The starting design is a helical minibinder of 94 residues, and it has no reliably predicted way of sitting on its target, a YetF C-terminal domain-containing protein from Paenibacillus.

Target sequence: MPAQIKYASLPLPLIMNGKVMDKNLEQISQTRFWLKNQIQFRGLKHFKEINLCTLDHKGRMYIVTGE

Starting binder: GEEEEEVREVKQEELEEALEIFRIAKKHIRKLAKRHGGDKSYDEAFESIMNKDFDDFVKLLESTTDPEDPQFRLSLFMHALLEKVQDVEDKLRR

Predicted starting complex, target first:
């Protein structure tokens, strides 16, 4: 490890099993409207299509679609 | 360093969310393996992911007194797992 380890937060789930995690959206000061725009930009239409959507502290969004 | 956020203790809610993320990722990998059963191109990646066990992750968290270390390792593990899952999906979709 380097001489100093920077803070690294856990990936924050925004959608789990097709359900929006509203509490976590509030934590990042965002809304379901913002989230809908994020997934639509990526070619997805409905939260229920998404098994997992996470956001890390660097702003990276990981999306797992499917059943 | 431009990172001004402070290290925080892992809260019970955060641990529970990480556990659920891990379960979803493992379930997804199992579904991919089931759909592509017998496909040798998945064997190594599948075995690598399924050999990771959440219990081993919890033991690592319990064995350290540095909250930054356990949270950092969990974050790295979860990001690596999610990236690998997405790589597998991308290869399937071509």
């Amino acid at each position: 490890m380097p001489a100093q380890i920077k803070y690294a937060s856990l990936p924050l789930p925004l959608i789990m099993n097709g359900k929006v995690m509203d509490k976590n959206l509030e934590q990042i000061s965002q809304t379901r409207f913002w989230l809908k725009n994020q997934i639509q930009f990526r070619g997805l239409k409905h939260f229920k299509e998404i098994n997992l959507c996470t956001l890390d502290h660097k702003g990276r969004m990981y999306i797992v679609t499917g059943e | 360093g431009e990172e001004e956020e402070e290290v925080r203790e892992v809260k019970q809610e955060e641990l529970e969310e990480a556990l659920e993320i891990f379960r979803i990722a493992k379930k997804h990998i199992r579904k991919l393996a089931k759909r592509h059963g017998g496909d040798k191109s998945y064997d190594e990646a599948f075995e690598s992911i399924m050999n990771k066990d959440f219990d081993d992750f919890v033991k690592l968290l319990e064995s350290t007194t540095d909250p930054e270390d356990p949270q950092f390792r969990l974050s790295l593990f979860m990001h690596a797992l999610l990236e690998k899952v997405q790589d597998v999906e991308d290869k399937l979709r071509r």

Every structure and binding change here comes from a computer model assessing predicted interfaces, and nothing is measured. Each candidate carries one or more replacements in the binder and is compared with the parent sequence, meaning the best design up to that point.

The first candidate combines E5V and I24L in helix 1 with H79L in helix 3, and it ranks lower. All three new side chains are hydrophobic, but neither version settles into a dependable position on the target, so there are no contacts to explain the drop. The starting design remains the parent sequence.

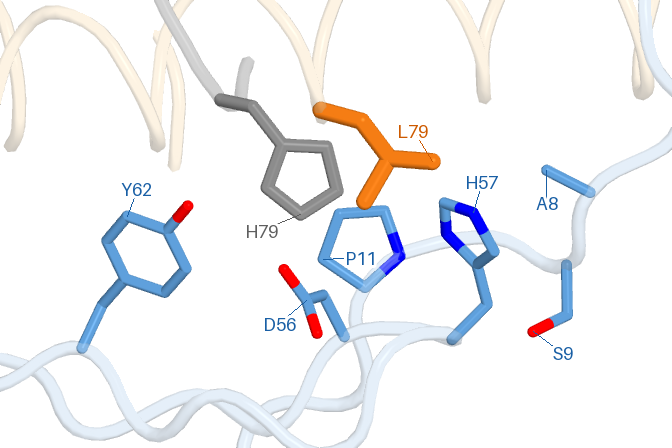
H79L near target Pro11, Asp56 and His57, with the old side chain in gray, the new one in orange and target residues in blue. Throughout, dashed lines are the polar contacts of just the one model drawn; a bond that most other predictions lack is treated as absent in the text.

With E14Y and R30A, both in helix 1, predicted affinity increases. The binder now has a credible placement, in which Tyr14 grazes the target's Leu10 and Ala30 has no lasting partner. An aromatic ring may suit that leucine better than a carboxylate does, though either replacement could be responsible. Both carry forward.

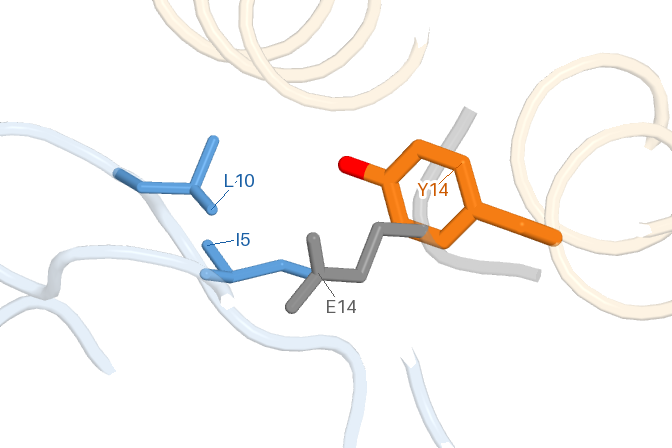
E14Y beside the target's Ile5 and Leu10.

Q71L, in helix 3, sends computed binding sharply down. The binder's Gln71 has no consistent contact with the target in this parent sequence, yet with leucine there the whole placement becomes uncertain. The contacts do not account for this, and glutamine stays.

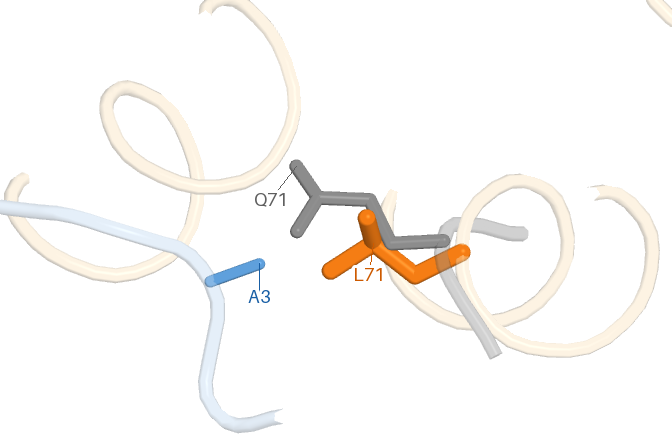
Q71L laid onto the earlier design's pose, near target Ala3.

The predicted effect of H28Y, in helix 1, is strongly negative. The binder's His28 rests against Val64 on a target strand, while the tyrosine version finds no clear binding position. The larger ring may not fit the space that histidine occupies.

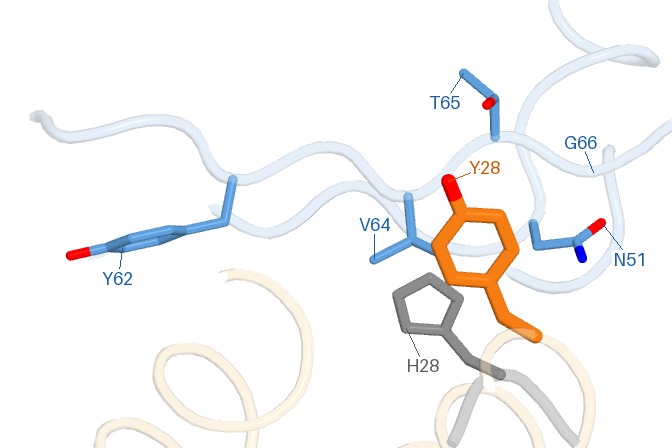
H28Y with target Asn51, Tyr62 and Val64 nearby.

A25L, also in helix 1, is predicted to stabilize the complex. Alanine makes no regular contact with the target, whereas leucine reaches Leu52 on one of its strands. The longer hydrophobic side chain probably fills a gap between the helix and the target surface. Leu25 joins the parent sequence.

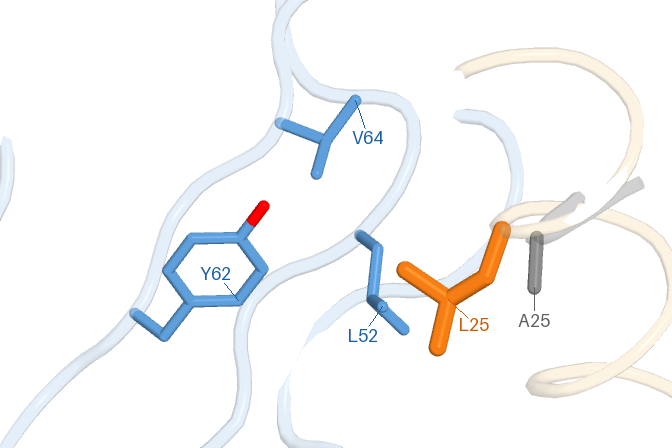
A25L facing target Leu52, Tyr62 and Val64.

At the same position, L25F ranks far lower. Leucine nestles against the target's Leu52, but with phenylalanine the binder can no longer be placed reliably. Together with the alanine result, this suggests a space of limited size, which a methyl group underfills and a rigid aromatic ring crowds.

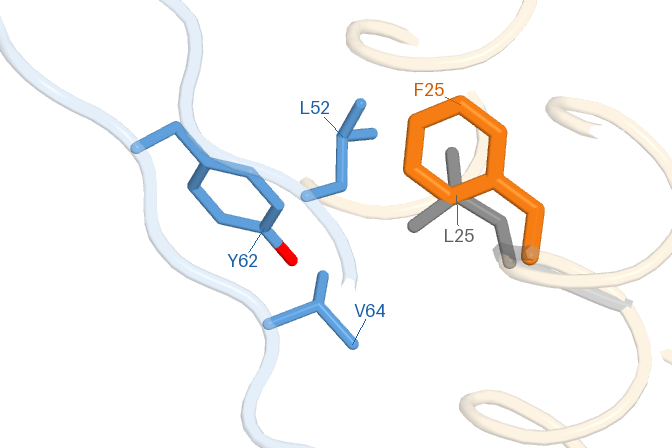
L25F alongside the target's Leu52, Tyr62 and Val64.

Predicted affinity decreases steeply with H28L. Leucine might seem a natural partner for the target's Val64, which histidine touches, but this candidate has no well-defined docking position. Excess bulk alone is now a poor explanation for this site, and histidine's particular shape or polarity may matter.

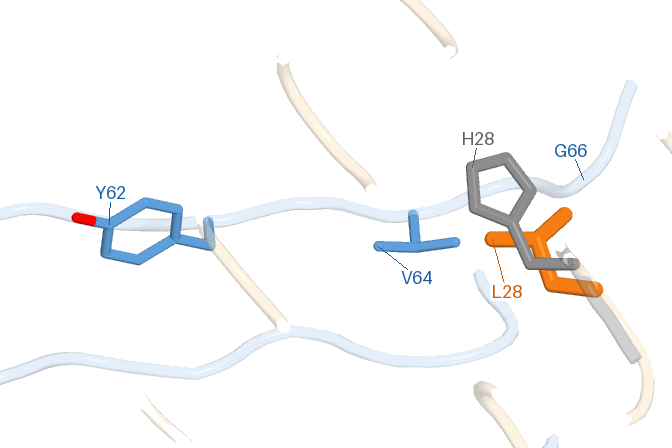
H28L near target Tyr62, Val64 and Gly66.

Q86L, in helix 3, is predicted to destabilize the complex considerably. Glutamine and leucine both lie against the target's Tyr62, so the contacts offer no clear cause. One possibility is that this spot is partly exposed to water and poorly suited to a wholly nonpolar side chain.

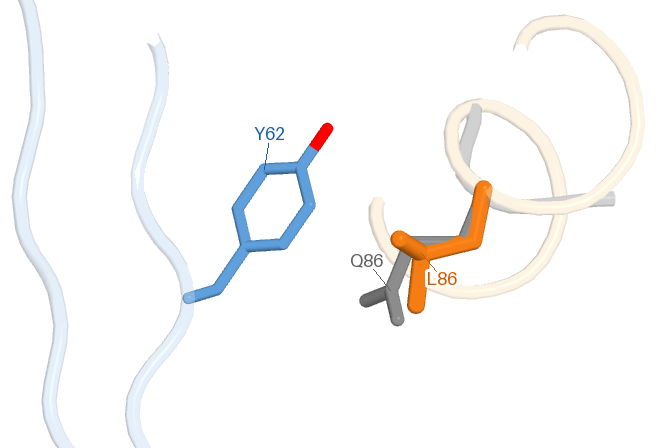
Q86L next to target Tyr62.

Back in helix 1, H28E has a large negative predicted effect. Histidine's contact with target Val64 again gives way to an uncertain placement. Aromatic, aliphatic and acidic substitutes have all fared badly, which suggests that the site favors a compact, polar ring. The binder keeps His28.

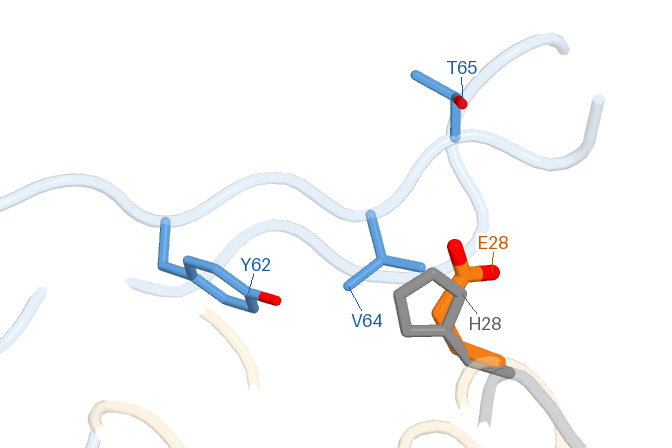
H28E with the target's Tyr62, Val64 and Thr65.

Y14F leaves computed binding essentially unchanged. Either ring on helix 1 leans against the target's Leu10, so the tyrosine hydroxyl appears dispensable. A new contact between binder His79 and target His57 brings no net predicted gain, and the parent sequence retains Tyr14.

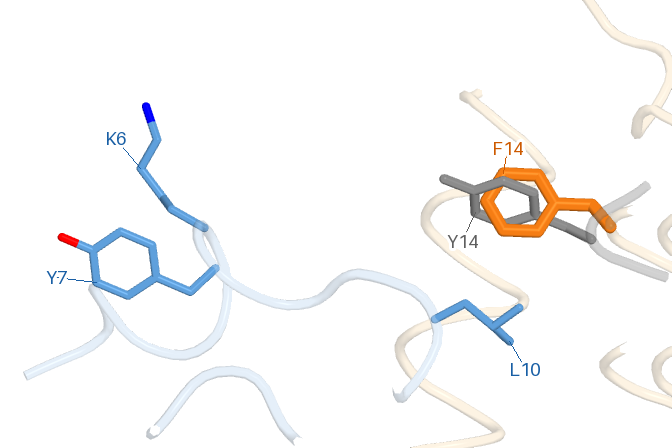
Y14F beside target Lys6, Tyr7 and Leu10.

With Q86R in helix 3, computed binding goes up. Arginine only brushes the target's Tyr62, where glutamine sat more snugly, and the binder shifts. Its Ile21 meets target Met16, its Phe72 meets target Gln4, and its Gln71 forms a hydrogen bond to target Gln27. In exchange, binder Tyr14 leaves target Leu10, and binder Glu17 and Ile21 leave target Pro13. The benefit plausibly comes from this rearrangement more than from arginine's own contact. Arg86 carries forward.

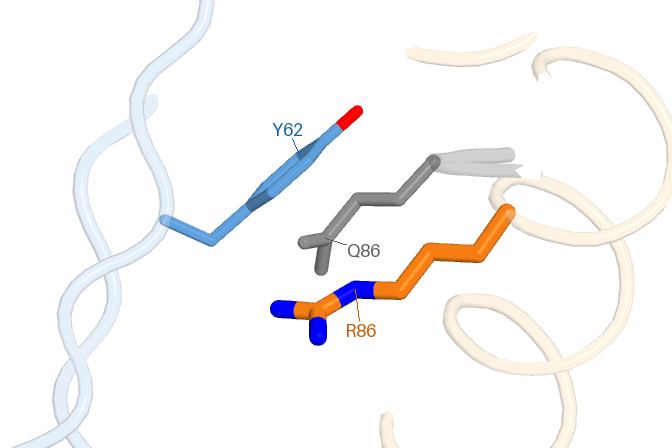
Q86R beside the target's Tyr62.

Pairing E20K in helix 1 with R86K in helix 3 greatly decreases predicted affinity. In the parent sequence, Glu20 lies against target Met16 and hydrogen-bonds to target Asn17, while Arg86 skims target Tyr62. The double lysine candidate has no trustworthy placement. Lysine cannot accept a hydrogen bond as glutamate can, which may matter at position 20, but the two effects cannot be separated.

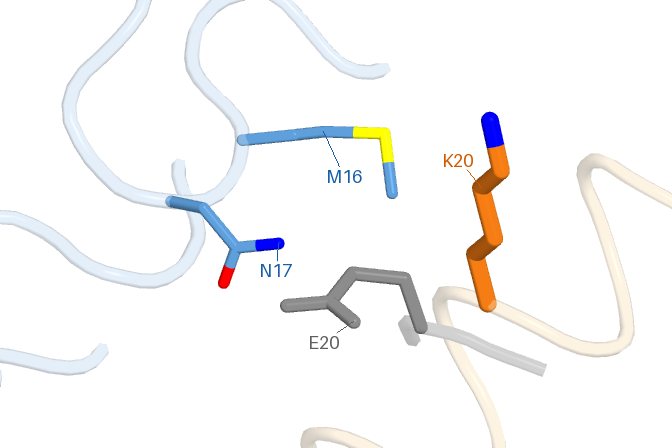
E20K near target Met16 and Asn17.

A candidate with G1S at the N-terminus, K31R in helix 1 and L60A in helix 2 ranks higher. Positions 1 and 60 stay out of steady contact, while Arg31 adds target Thr65 to the light touches lysine made on Gly66 and Glu67. Binder Ser75 gains target Ser9 but loses a hydrogen bond to the backbone of target Pro11. Binder Phe72 loosens from target Gln4 and Leu10, and binder Arg86 approaches another positive charge, target Arg60. These mixed changes do not readily explain the gain. All three replacements enter the parent sequence.

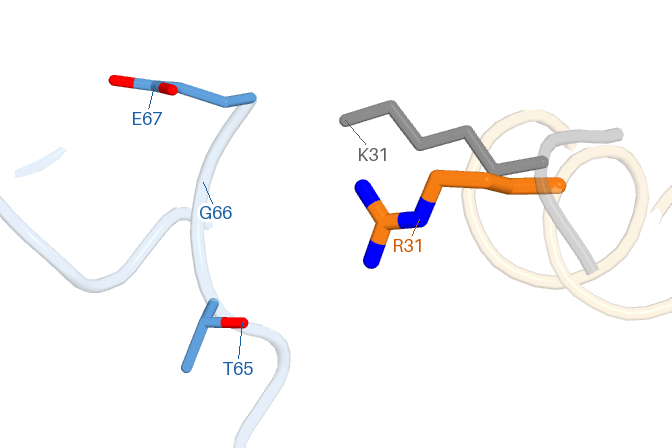
K31R alongside target Thr65, Gly66 and Glu67.

The predicted effect of S75T, in helix 3, is negative. Serine fits against both Ser9 and Leu10 in a target loop, while threonine keeps only Leu10. Its extra methyl group may hinder a close approach to the loop, and its branched shape is generally less comfortable in a helix.

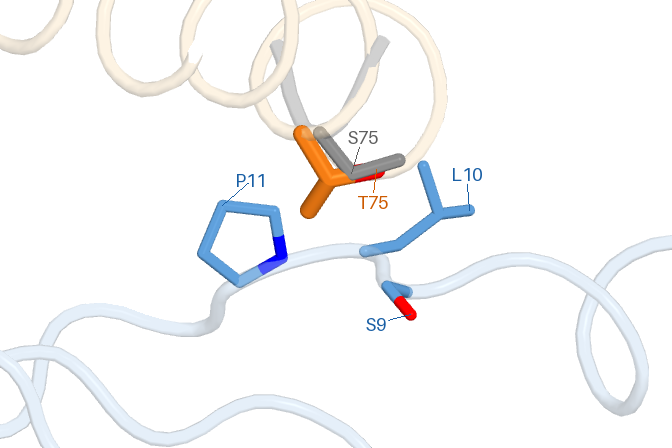
S75T by the target's Ser9, Leu10 and Pro11.

Together, F72K and L82I in helix 3 rank much lower. Lys72 gives up phenylalanine's faint contacts with target Lys6 and Ser9, while Ile82 keeps leucine's target partners Pro11, Thr54 and Tyr62. Binder Tyr14 and Glu17 regain target Leu10 and Pro13, respectively. However, binder Gln71 loses its hydrogen bond to target Gln27, and binder Met78 parts from target Pro13 and Thr54. Those losses may outweigh the gains, though neither replacement can be singled out.

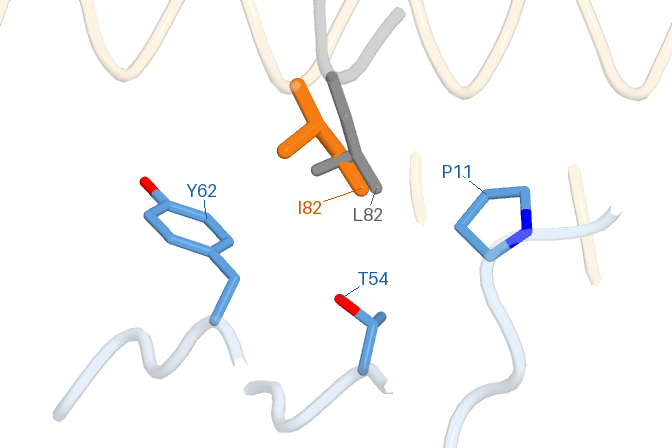
L82I among target Pro11, Thr54 and Tyr62.

Computed binding falls a long way with I21W in helix 1 plus Q71Y and F72L in helix 3. In the parent sequence, Ile21 sits among target Pro13, Met16 and Leu52, Gln71 hydrogen-bonds to target Gln27, and Phe72 grazes target Lys6 and Ser9. The candidate's position on the target is unresolved. Tryptophan could overfill the hydrophobic patch, but the other replacements may contribute too.

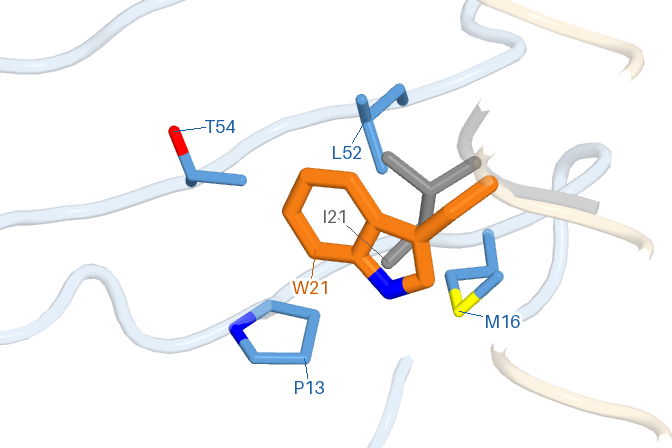
I21W with target Pro13, Met16, Leu52 and Thr54.

L19K, D39S and L74F, one in each helix, are together predicted to destabilize the complex. Positions 19 and 39 have no persistent target partner before or after. Phe74 reaches the target's Pro13, which leucine did not, while binder Met78 loses that same proline. The new ring may simply displace a more useful contact, although it is not tested alone.

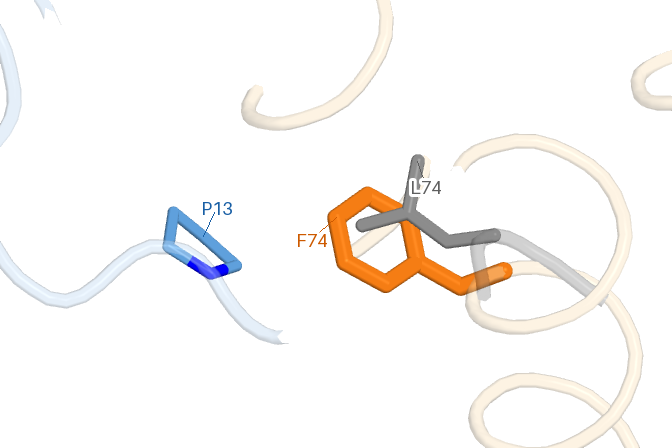
L74F next to target Pro13.

Combining E20D and L25I in helix 1 with E89A in helix 3 has a strongly negative predicted effect. The shorter Asp20 keeps target Met16 but loses the hydrogen bond to Asn17, and Ile25 hardly reaches target Leu52. Ala89 gives up both glutamate's hydrogen bond and its close fit with target Tyr62. Elsewhere, binder Phe72 gains target Leu10 and binder Ser75 loses target Ser9. Each replacement thins an existing contact, so the cost may be shared.

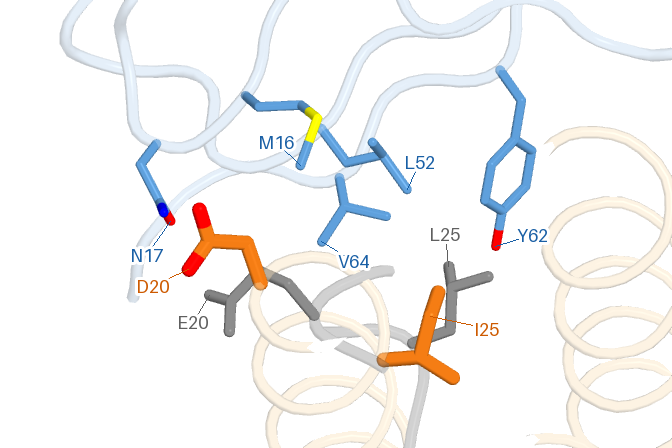
E20D and L25I with target Met16, Asn17, Leu52, Tyr62 and Val64.

The best design overall is the candidate that added G1S, K31R and L60A to the earlier E14Y, R30A, A25L and Q86R. It ranks far higher than the start, and its interface is predicted with confidence.

Final binder: SEEEEEVREVKQEYLEEALEIFRILKKHIARLAKRHGGDKSYDEAFESIMNKDFDDFVKALESTTDPEDPQFRLSLFMHALLEKVRDVEDKLRR

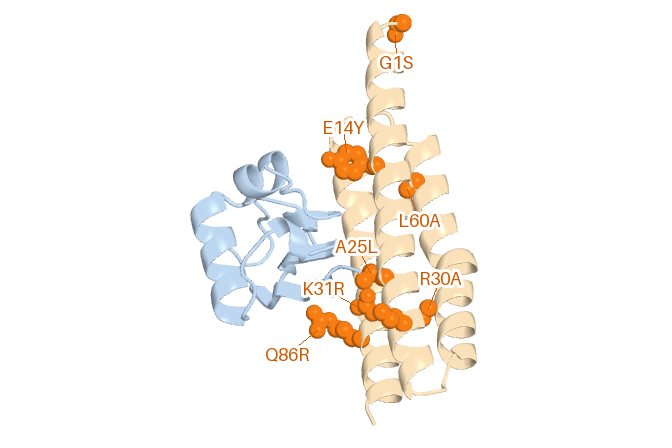
The final complex, with the target in pale blue, the binder in pale orange and side chains that differ from the start as orange spheres.

For this target, the predictions favor a binder that covers a largely hydrophobic surface with helices 1 and 3. On helix 1, that means medium-sized aliphatic side chains: Ile21 against target Pro13, Met16 and Leu52, Ile24 against target Asn51, and Leu25 against target Leu52. Histidine is preferred at position 28, beside target Val64. Binder Glu17 and Glu20 rest on target Met16, with Glu20 long enough to hydrogen-bond to target Asn17.

On helix 3, Met78, His79 and Leu82 gather around target Pro11, with the two hydrophobic side chains also covering target Thr54. A small serine at position 75 suits the neighboring target loop. Polar groups flank this patch, with hydrogen bonds from binder Gln71 to target Gln27 and from binder Glu89 to target Tyr62. Arginine is favored at position 86, even though it ends up near the target's Arg60.

The predictions argue against alanine or phenylalanine at binder position 25, tyrosine, leucine or glutamate at 28, leucine at 71 or 86, and threonine at 75. More tentatively, since those replacements came in groups, they discourage shortening the binder's Glu20 and Glu89 or putting large rings at 21 and 74. Added hydrophobic bulk seems to help predicted binding where it fits an open space, as Leu25 appears to do.